The target is a PPOX class probable F420-dependent enzyme from Actinomycetes, possibly just one domain of it: MPKPPVSEPVAELLAKANPATITTLRKDGTPVSVATWYLWQNGQVLVNMDVSRKRLEHMRRDPRVALTVLDSDGWYRHVSLQGRVARLYTDGDLTDIDRLARHYIGKQYPERSRGRVSALIDIDQWFAWGIDD

The starting binder is a nanobody of 119 residues: QVQLVESGGGLVQAGGSLRLSCAASGITDAIYATGWYRQAPGKERELVAGITSRGGSTYYADSVKGRFTISRDNAKNTVYLQMNSLKPEDTAVYYCAAILLDDFEPSYWGQGTQVTVSS

The two are predicted to dock like this:
Amino acid sequence: MPKPPVSEPVAELLAKANPATITTLRKDGTPVSVATWYLWQNGQVLVNMDVSRKRLEHMRRDPRVALTVLDSDGWYRHVSLQGRVARLYTDGDLTDIDRLARHYIGKQYPERSRGRVSALIDIDQWFAWGIDD
Amino acid sequence: QVQLVESGGGLVQAGGSLRLSCAASGITDAIYATGWYRQAPGKERELVAGITSRGGSTYYADSVKGRFTISRDNAKNTVYLQMNSLKPEDTAVYYCAAILLDDFEPSYWGQGTQVTVSS
């Protein structure tokens, strides 16, 4: 699988508000995959989650993650990302979830009272299908 | 804030029916779907039925297909679970949950309503 940086056409795909999954590892190494919003920024993936999410515990224990990103216009264009959590931090003013919400639904995130955590994910390897260079 | 209040639980004989209601208040624009979950003593909470807020797509666990029907009244912000042909194994505390947009996981839970099916 190619190493960073991703190609320009892949970066353009990742910049869209696409369906995506993130995979994290349980204590026993079992992979768990869930749907998630994400943001492509500065060669990294940003994800944000409610403080109650099990995958947050997984990330704290083992930073290895994988993402699959499917083009919103057709899933035969897609990207696999292997990476690691470089940073976890509290989204105390809801700035990050609001950036994600504006990206996906065109407005700030409607839920204002729950605690949230952001993860910045460095990409180690990537692969893409259906994307011309 | 989203608040969820369940009602309609009770004691019923096997073969009987109950209708559960889940009334939502607060910010409803963030709700992608509403799910009915149940938890029997000593067991994990399980998803029984779900309905999306837009389009009305439904989900049912295999154990309840054909017997349970989930529906929604958008004007009242209320989701219903019609439970017919009830069996003793349907005995549980039933919870509704609001599933939010960003990762499709339940973020709000009701207090629960007890359903007891006697043989």

The site is rich in arginine. It takes in the target's Val34, Ala35 and Arg116 on strands, Arg55 and Ile105 on helices, and loop residues including Trp37, Arg53, Lys107, Tyr109, Pro110, Glu111 and Arg114. The nanobody meets it mostly through CDR3, with help from CDR1. Numbering runs sequentially along each chain and follows no antibody scheme.

All structures and outcomes here are computed rather than measured, so real binding may differ. We compare each mutant with the baseline, the best design up to that point.

We begin in the binder's CDR3, with tryptophan in place of Pro106, and computed binding goes down. The proline's backbone hydrogen-bonds to the target's Arg53, whereas the mutant cannot be placed on the target with confidence. The bulky indole may be hard to accommodate, but that is only an inference.

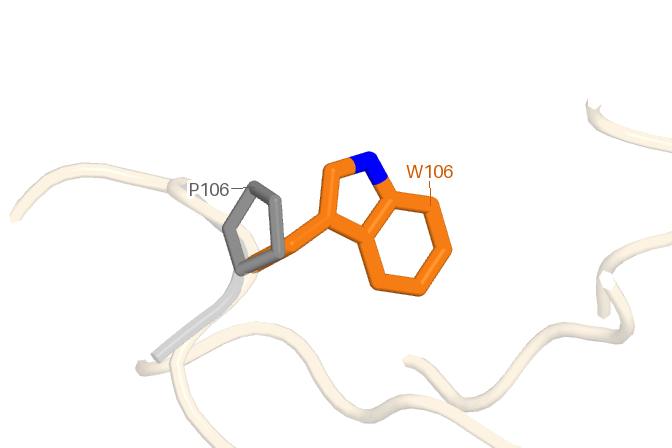
Tryptophan in place of Pro106, with no target residue near enough to draw; close-ups show the old side chain in gray, the new in orange and target residues in blue. Each close-up shows one of several predicted models, with close polar atoms joined by dashes; only those that persist from model to model count as bonds in the text.

With methionine in place of Asp102, also in CDR3, the mutant scores below the baseline. The aspartate makes a backbone-to-backbone hydrogen bond with the target's Trp37, rests against Trp37 and Tyr109, hydrogen-bonds to Tyr109 and forms a salt bridge with Arg116. No reliable arrangement emerges for the mutant, but an uncharged methionine cannot supply that bridge.

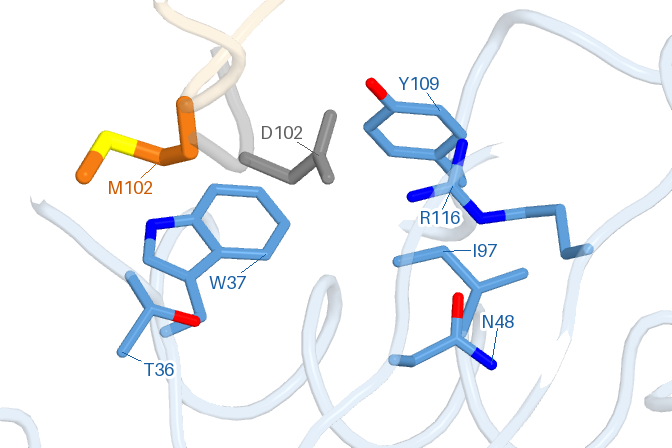
Methionine in place of Asp102, near the target's Trp37, Tyr109 and Arg116.

Now take two CDR3 swaps together, asparagine in place of Asp103 and tryptophan in place of Tyr108. Computed binding goes down sharply. In the baseline, Asp103 forms salt bridges with the target's Arg53 and Arg55, while Tyr108 hydrogen-bonds to Glu111 and lies against Glu111 and Arg114. The mutant's position is uncertain, and this pair alone cannot tell us which swap is responsible.

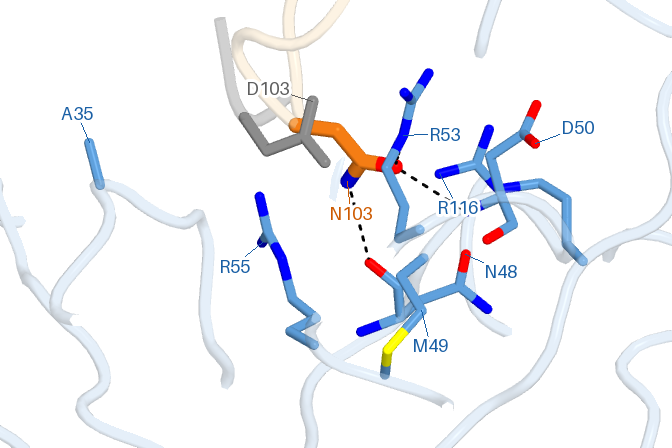
Asparagine in place of Asp103, with the target's Arg53, Arg55 and Arg116 among the residues drawn.

Tyrosine in place of Leu101, combined with tyrosine in place of Asp103, underperforms badly in silico. The leucine normally sits against the target's Trp37, and the aspartate pairs with Arg53 and Arg55. Again we have no trustworthy geometry. Added bulk and lost charge are both plausible causes, and we cannot separate them.

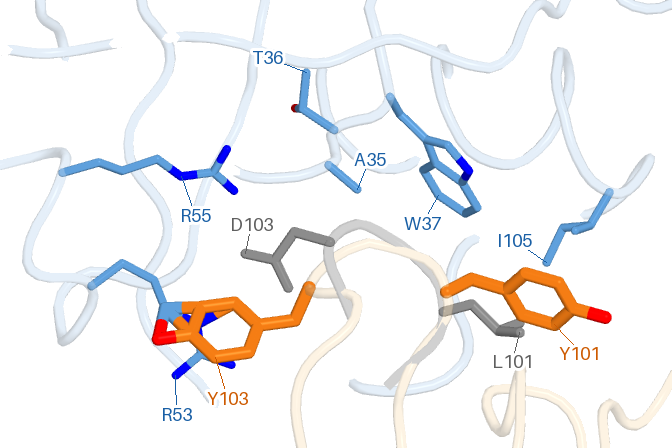
Tyrosines in place of Leu101 and Asp103, near the target's Trp37, Arg53 and Arg55.

Farther along CDR3, we put glutamine in place of Glu105, and computed binding goes up. The glutamate touches the target's Arg53 without forming a salt bridge. Glutamine keeps that contact and adds a hydrogen bond to Arg53 through its backbone. The charge is apparently dispensable here, and a neutral side chain may let the loop settle differently. Gln105 joins the baseline.

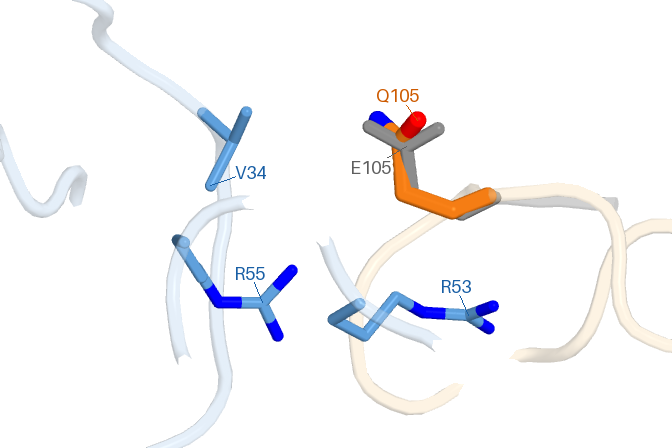
Glutamine in place of Glu105, beside the target's Val34, Arg53 and Arg55.

On that background, asparagine in place of Asp103, this time alone, scores far below the baseline. The binder's placement becomes doubtful. Asparagine has nearly the shape of aspartate but no charge, so the salt bridges to the target's Arg53 and Arg55 are the likely loss. This swap could be enough to explain the earlier result with tryptophan at 108.

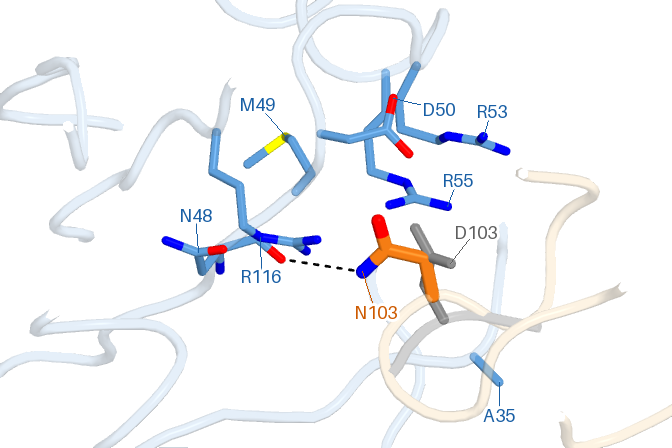
Asparagine in place of Asp103, with target residues including Ala35, Arg53 and Arg55.

The next mutant has histidine in place of Ala30 in CDR1 and glycine in place of Ser107 in CDR3, and it outperforms the baseline in silico. Alanine touches only the target's Pro110, while the histidine ring reaches Tyr109 as well. Glycine gives up serine's hydrogen bond to Arg53 and its packing against Arg114, but retains the backbone hydrogen bond to Arg114.

Elsewhere, the binder's Leu101 gains a backbone hydrogen bond to Trp37, Asp29 slips off Pro110, and Gln105 loses its backbone bond to Arg53. We cannot credit either swap alone, and both are carried forward.

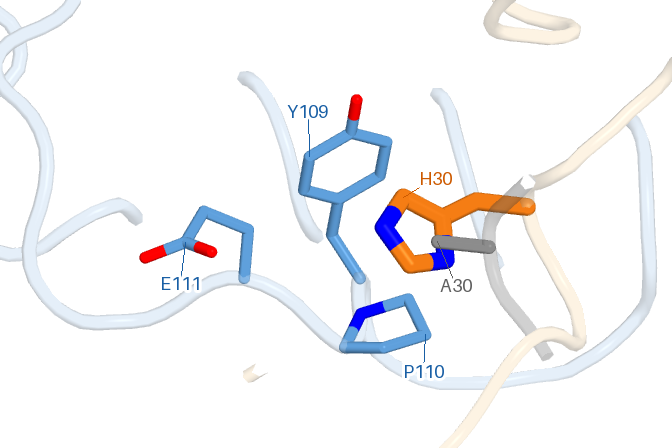
Histidine in place of Ala30, next to the target's Tyr109, Pro110 and Glu111.

With aspartate in place of the new His30, computed binding goes down steeply. Histidine lies against the target's Tyr109 and Pro110, and the mutant yields no dependable model of the complex. A small charged group is probably a poor partner for those rings, and the target's nearby Glu111 may repel it.

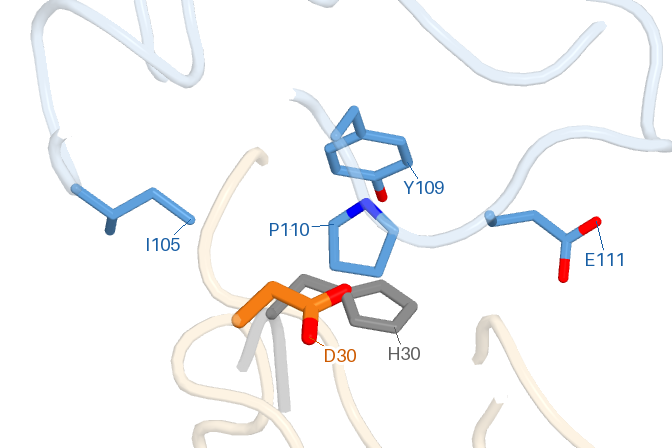
Aspartate in place of His30, near the target's Ile105, Tyr109, Pro110 and Glu111.

Back in CDR3, leucine in place of Asp102 underperforms in silico. It preserves the backbone bond to the target's Trp37 and the packing against Trp37 and Tyr109, and it even reaches Ile97. What disappears is the hydrogen bond to Tyr109 and the salt bridge with Arg116. Together with methionine, this suggests that hydrophobic contact does not make up for the carboxylate.

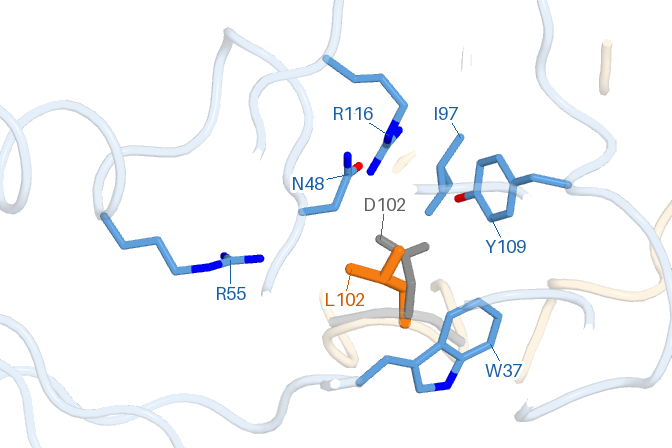
Leucine in place of Asp102, among the target's Trp37, Ile97, Tyr109 and Arg116.

We revisit asparagine in place of Asp103, now with His30 and Gly107 present, and it scores far below the baseline. This time the contacts can be read. The salt bridges are gone, and the asparagine only grazes the target's Ala35, Thr36, Arg53 and Arg55. The binder's Gln105 also comes away from Arg53. Matching the shape without the charge seems insufficient.

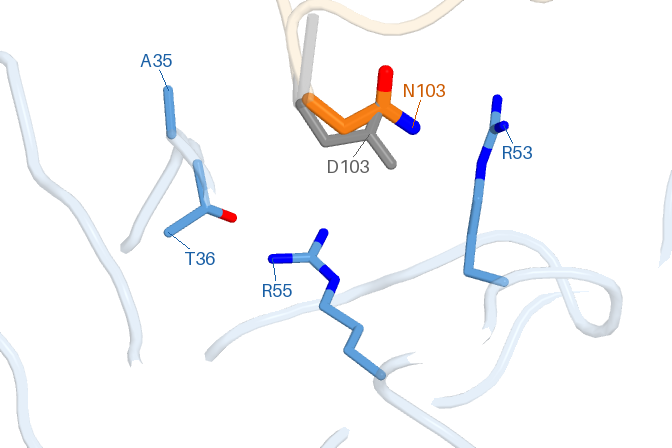
Asparagine in place of Asp103, by the target's Ala35, Thr36, Arg53 and Arg55.

Put serine in place of Asp103, and computed binding goes down by a wide margin. Serine does hydrogen-bond to the target's Arg53, but a neutral hydroxyl cannot reproduce the ionic pairing with Arg53 and Arg55. Every replacement tried here removes the negative charge, which is the simplest explanation for their shared outcome.

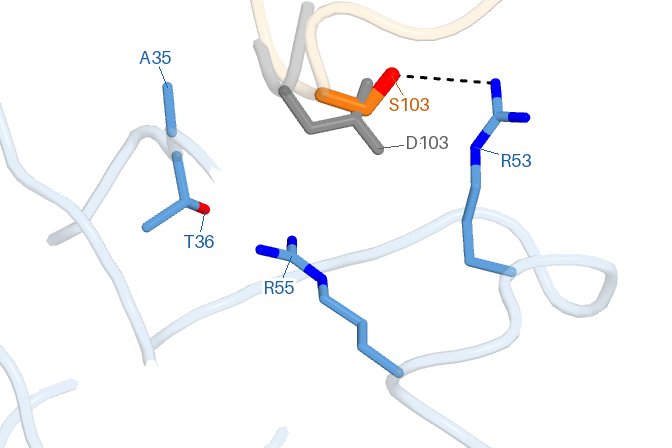
Serine in place of Asp103, facing the target's Ala35, Thr36, Arg53 and Arg55.

Asparagine in place of His30, together with tryptophan in place of Tyr108, underperforms heavily in silico. Asn30 still contacts the target's Tyr109 and Pro110, and adds a hydrogen bond to Tyr109. Trp108 lies against Glu111 and Arg114 but lacks the tyrosine's hydrogen bond to Glu111.

The binder's Ile27 also leaves Pro110, and Leu101 loses its backbone bond to Trp37, while Gln105 regains its own to Arg53. The lost contacts may matter, but they do not clearly explain so large a drop, and neither swap is isolated.

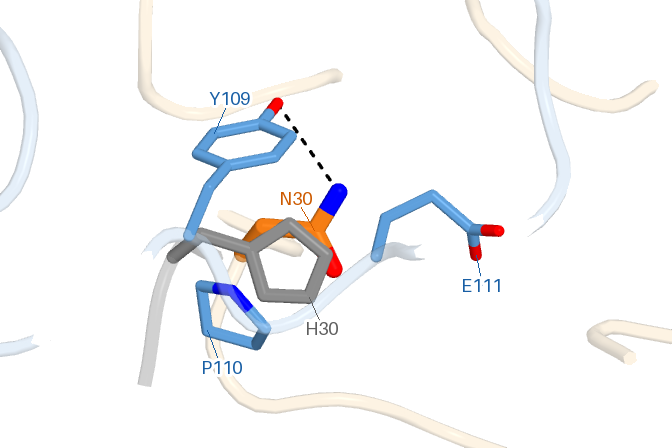
Asparagine in place of His30, alongside the target's Tyr109, Pro110 and Glu111.

With leucine in place of Pro106, the mutant scores about level with the baseline, so proline stays. Both residues hydrogen-bond to the target's Arg53 through the backbone, which needs no particular side chain. The proline ring therefore looks inessential, and the earlier tryptophan, though tested on a different background, may simply be too large.

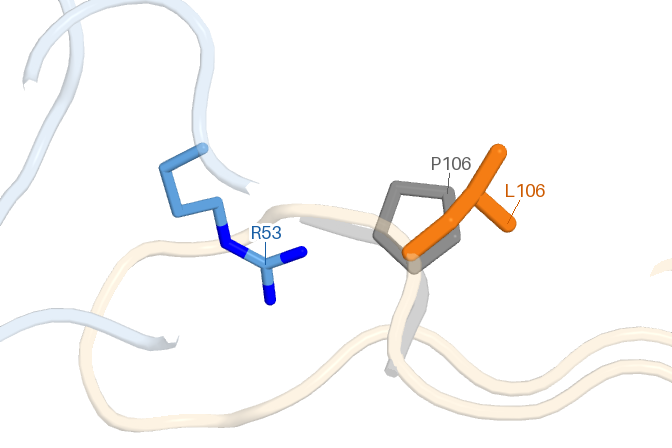
Leucine in place of Pro106, with the target's Arg53.

Nearby in CDR3, leucine in place of Phe104 makes computed binding go up. Both side chains rest against the target's Ala35, and the only other difference is that the binder's Gln105 stops touching Arg53. The contacts do not explain the gain, though a smaller hydrophobic group may fit more comfortably. Leu104 enters the baseline.

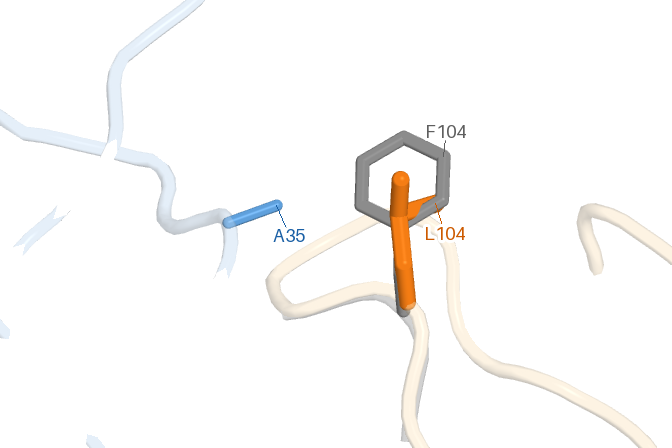
Leucine in place of Phe104, against the target's Ala35.

Arginine in place of Gly107 scores below that baseline. Glycine offers a backbone hydrogen bond to the target's Arg114. Arginine loses that bond, packs against Asp50 and Arg114, and forms a salt bridge with Asp50, while the binder's Gln105 recovers its backbone bond to Arg53. But the new positive charge sits close to Arg53 and Arg114, and repulsion plausibly outweighs those gains. Glycine stays.

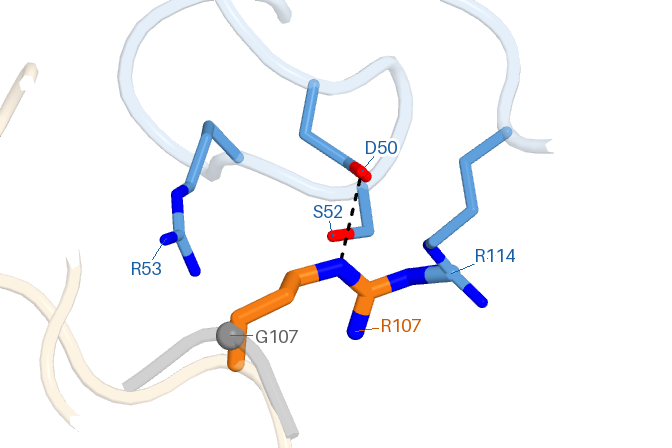
Arginine in place of Gly107, among the target's Asp50, Ser52, Arg53 and Arg114.

The best design overall thus carries His30, Leu104, Gln105 and Gly107. It scores far above the starting nanobody in silico, and its predicted interface is moderately confident.

Here is its sequence: QVQLVESGGGLVQAGGSLRLSCAASGITDHIYATGWYRQAPGKERELVAGITSRGGSTYYADSVKGRFTISRDNAKNTVYLQMNSLKPEDTAVYYCAAILLDDLQPGYWGQGTQVTVSS

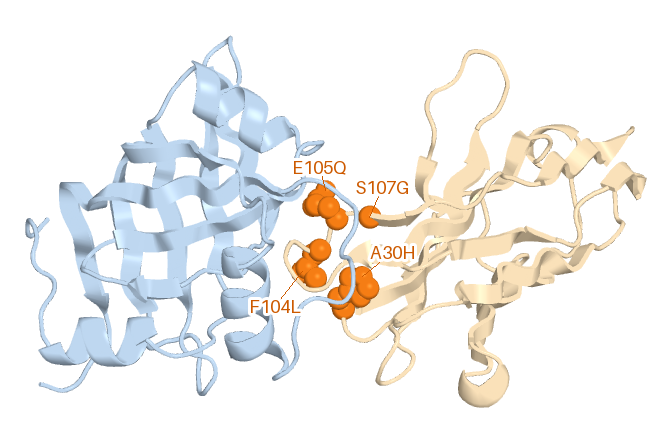
The final complex, with the target in pale blue, the binder in pale orange and the side chains that differ from the start as orange spheres.

So what does this target want? Above all, the predictions favor two aspartates in the binder's CDR3: Asp103 to pair with the target's Arg53 and Arg55, and Asp102 to engage Arg116 and Tyr109 while its backbone binds Trp37. Around them, the favored design has leucines at 101 and 104, against Trp37 and Ala35, a neutral glutamine at 105, and a tyrosine at 108 that hydrogen-bonds to Glu111. Positions 106 and 107 bind through the backbone, with proline or leucine suiting the former and glycine retained at the latter.

In CDR1, the binder's Asp29 pairs with the target's Lys107, Ile27 rests on Pro110, and His30 covers Tyr109 and Pro110, although the benefit of His30 is seen only together with Gly107.

The predictions argue against removing the charge at 102 or 103, and against aspartate at 30, tryptophan at 106 or arginine at 107. Tyrosine at 101, tryptophan at 108 and asparagine at 30 appear only in unfavorable pairs, so their individual effects remain open.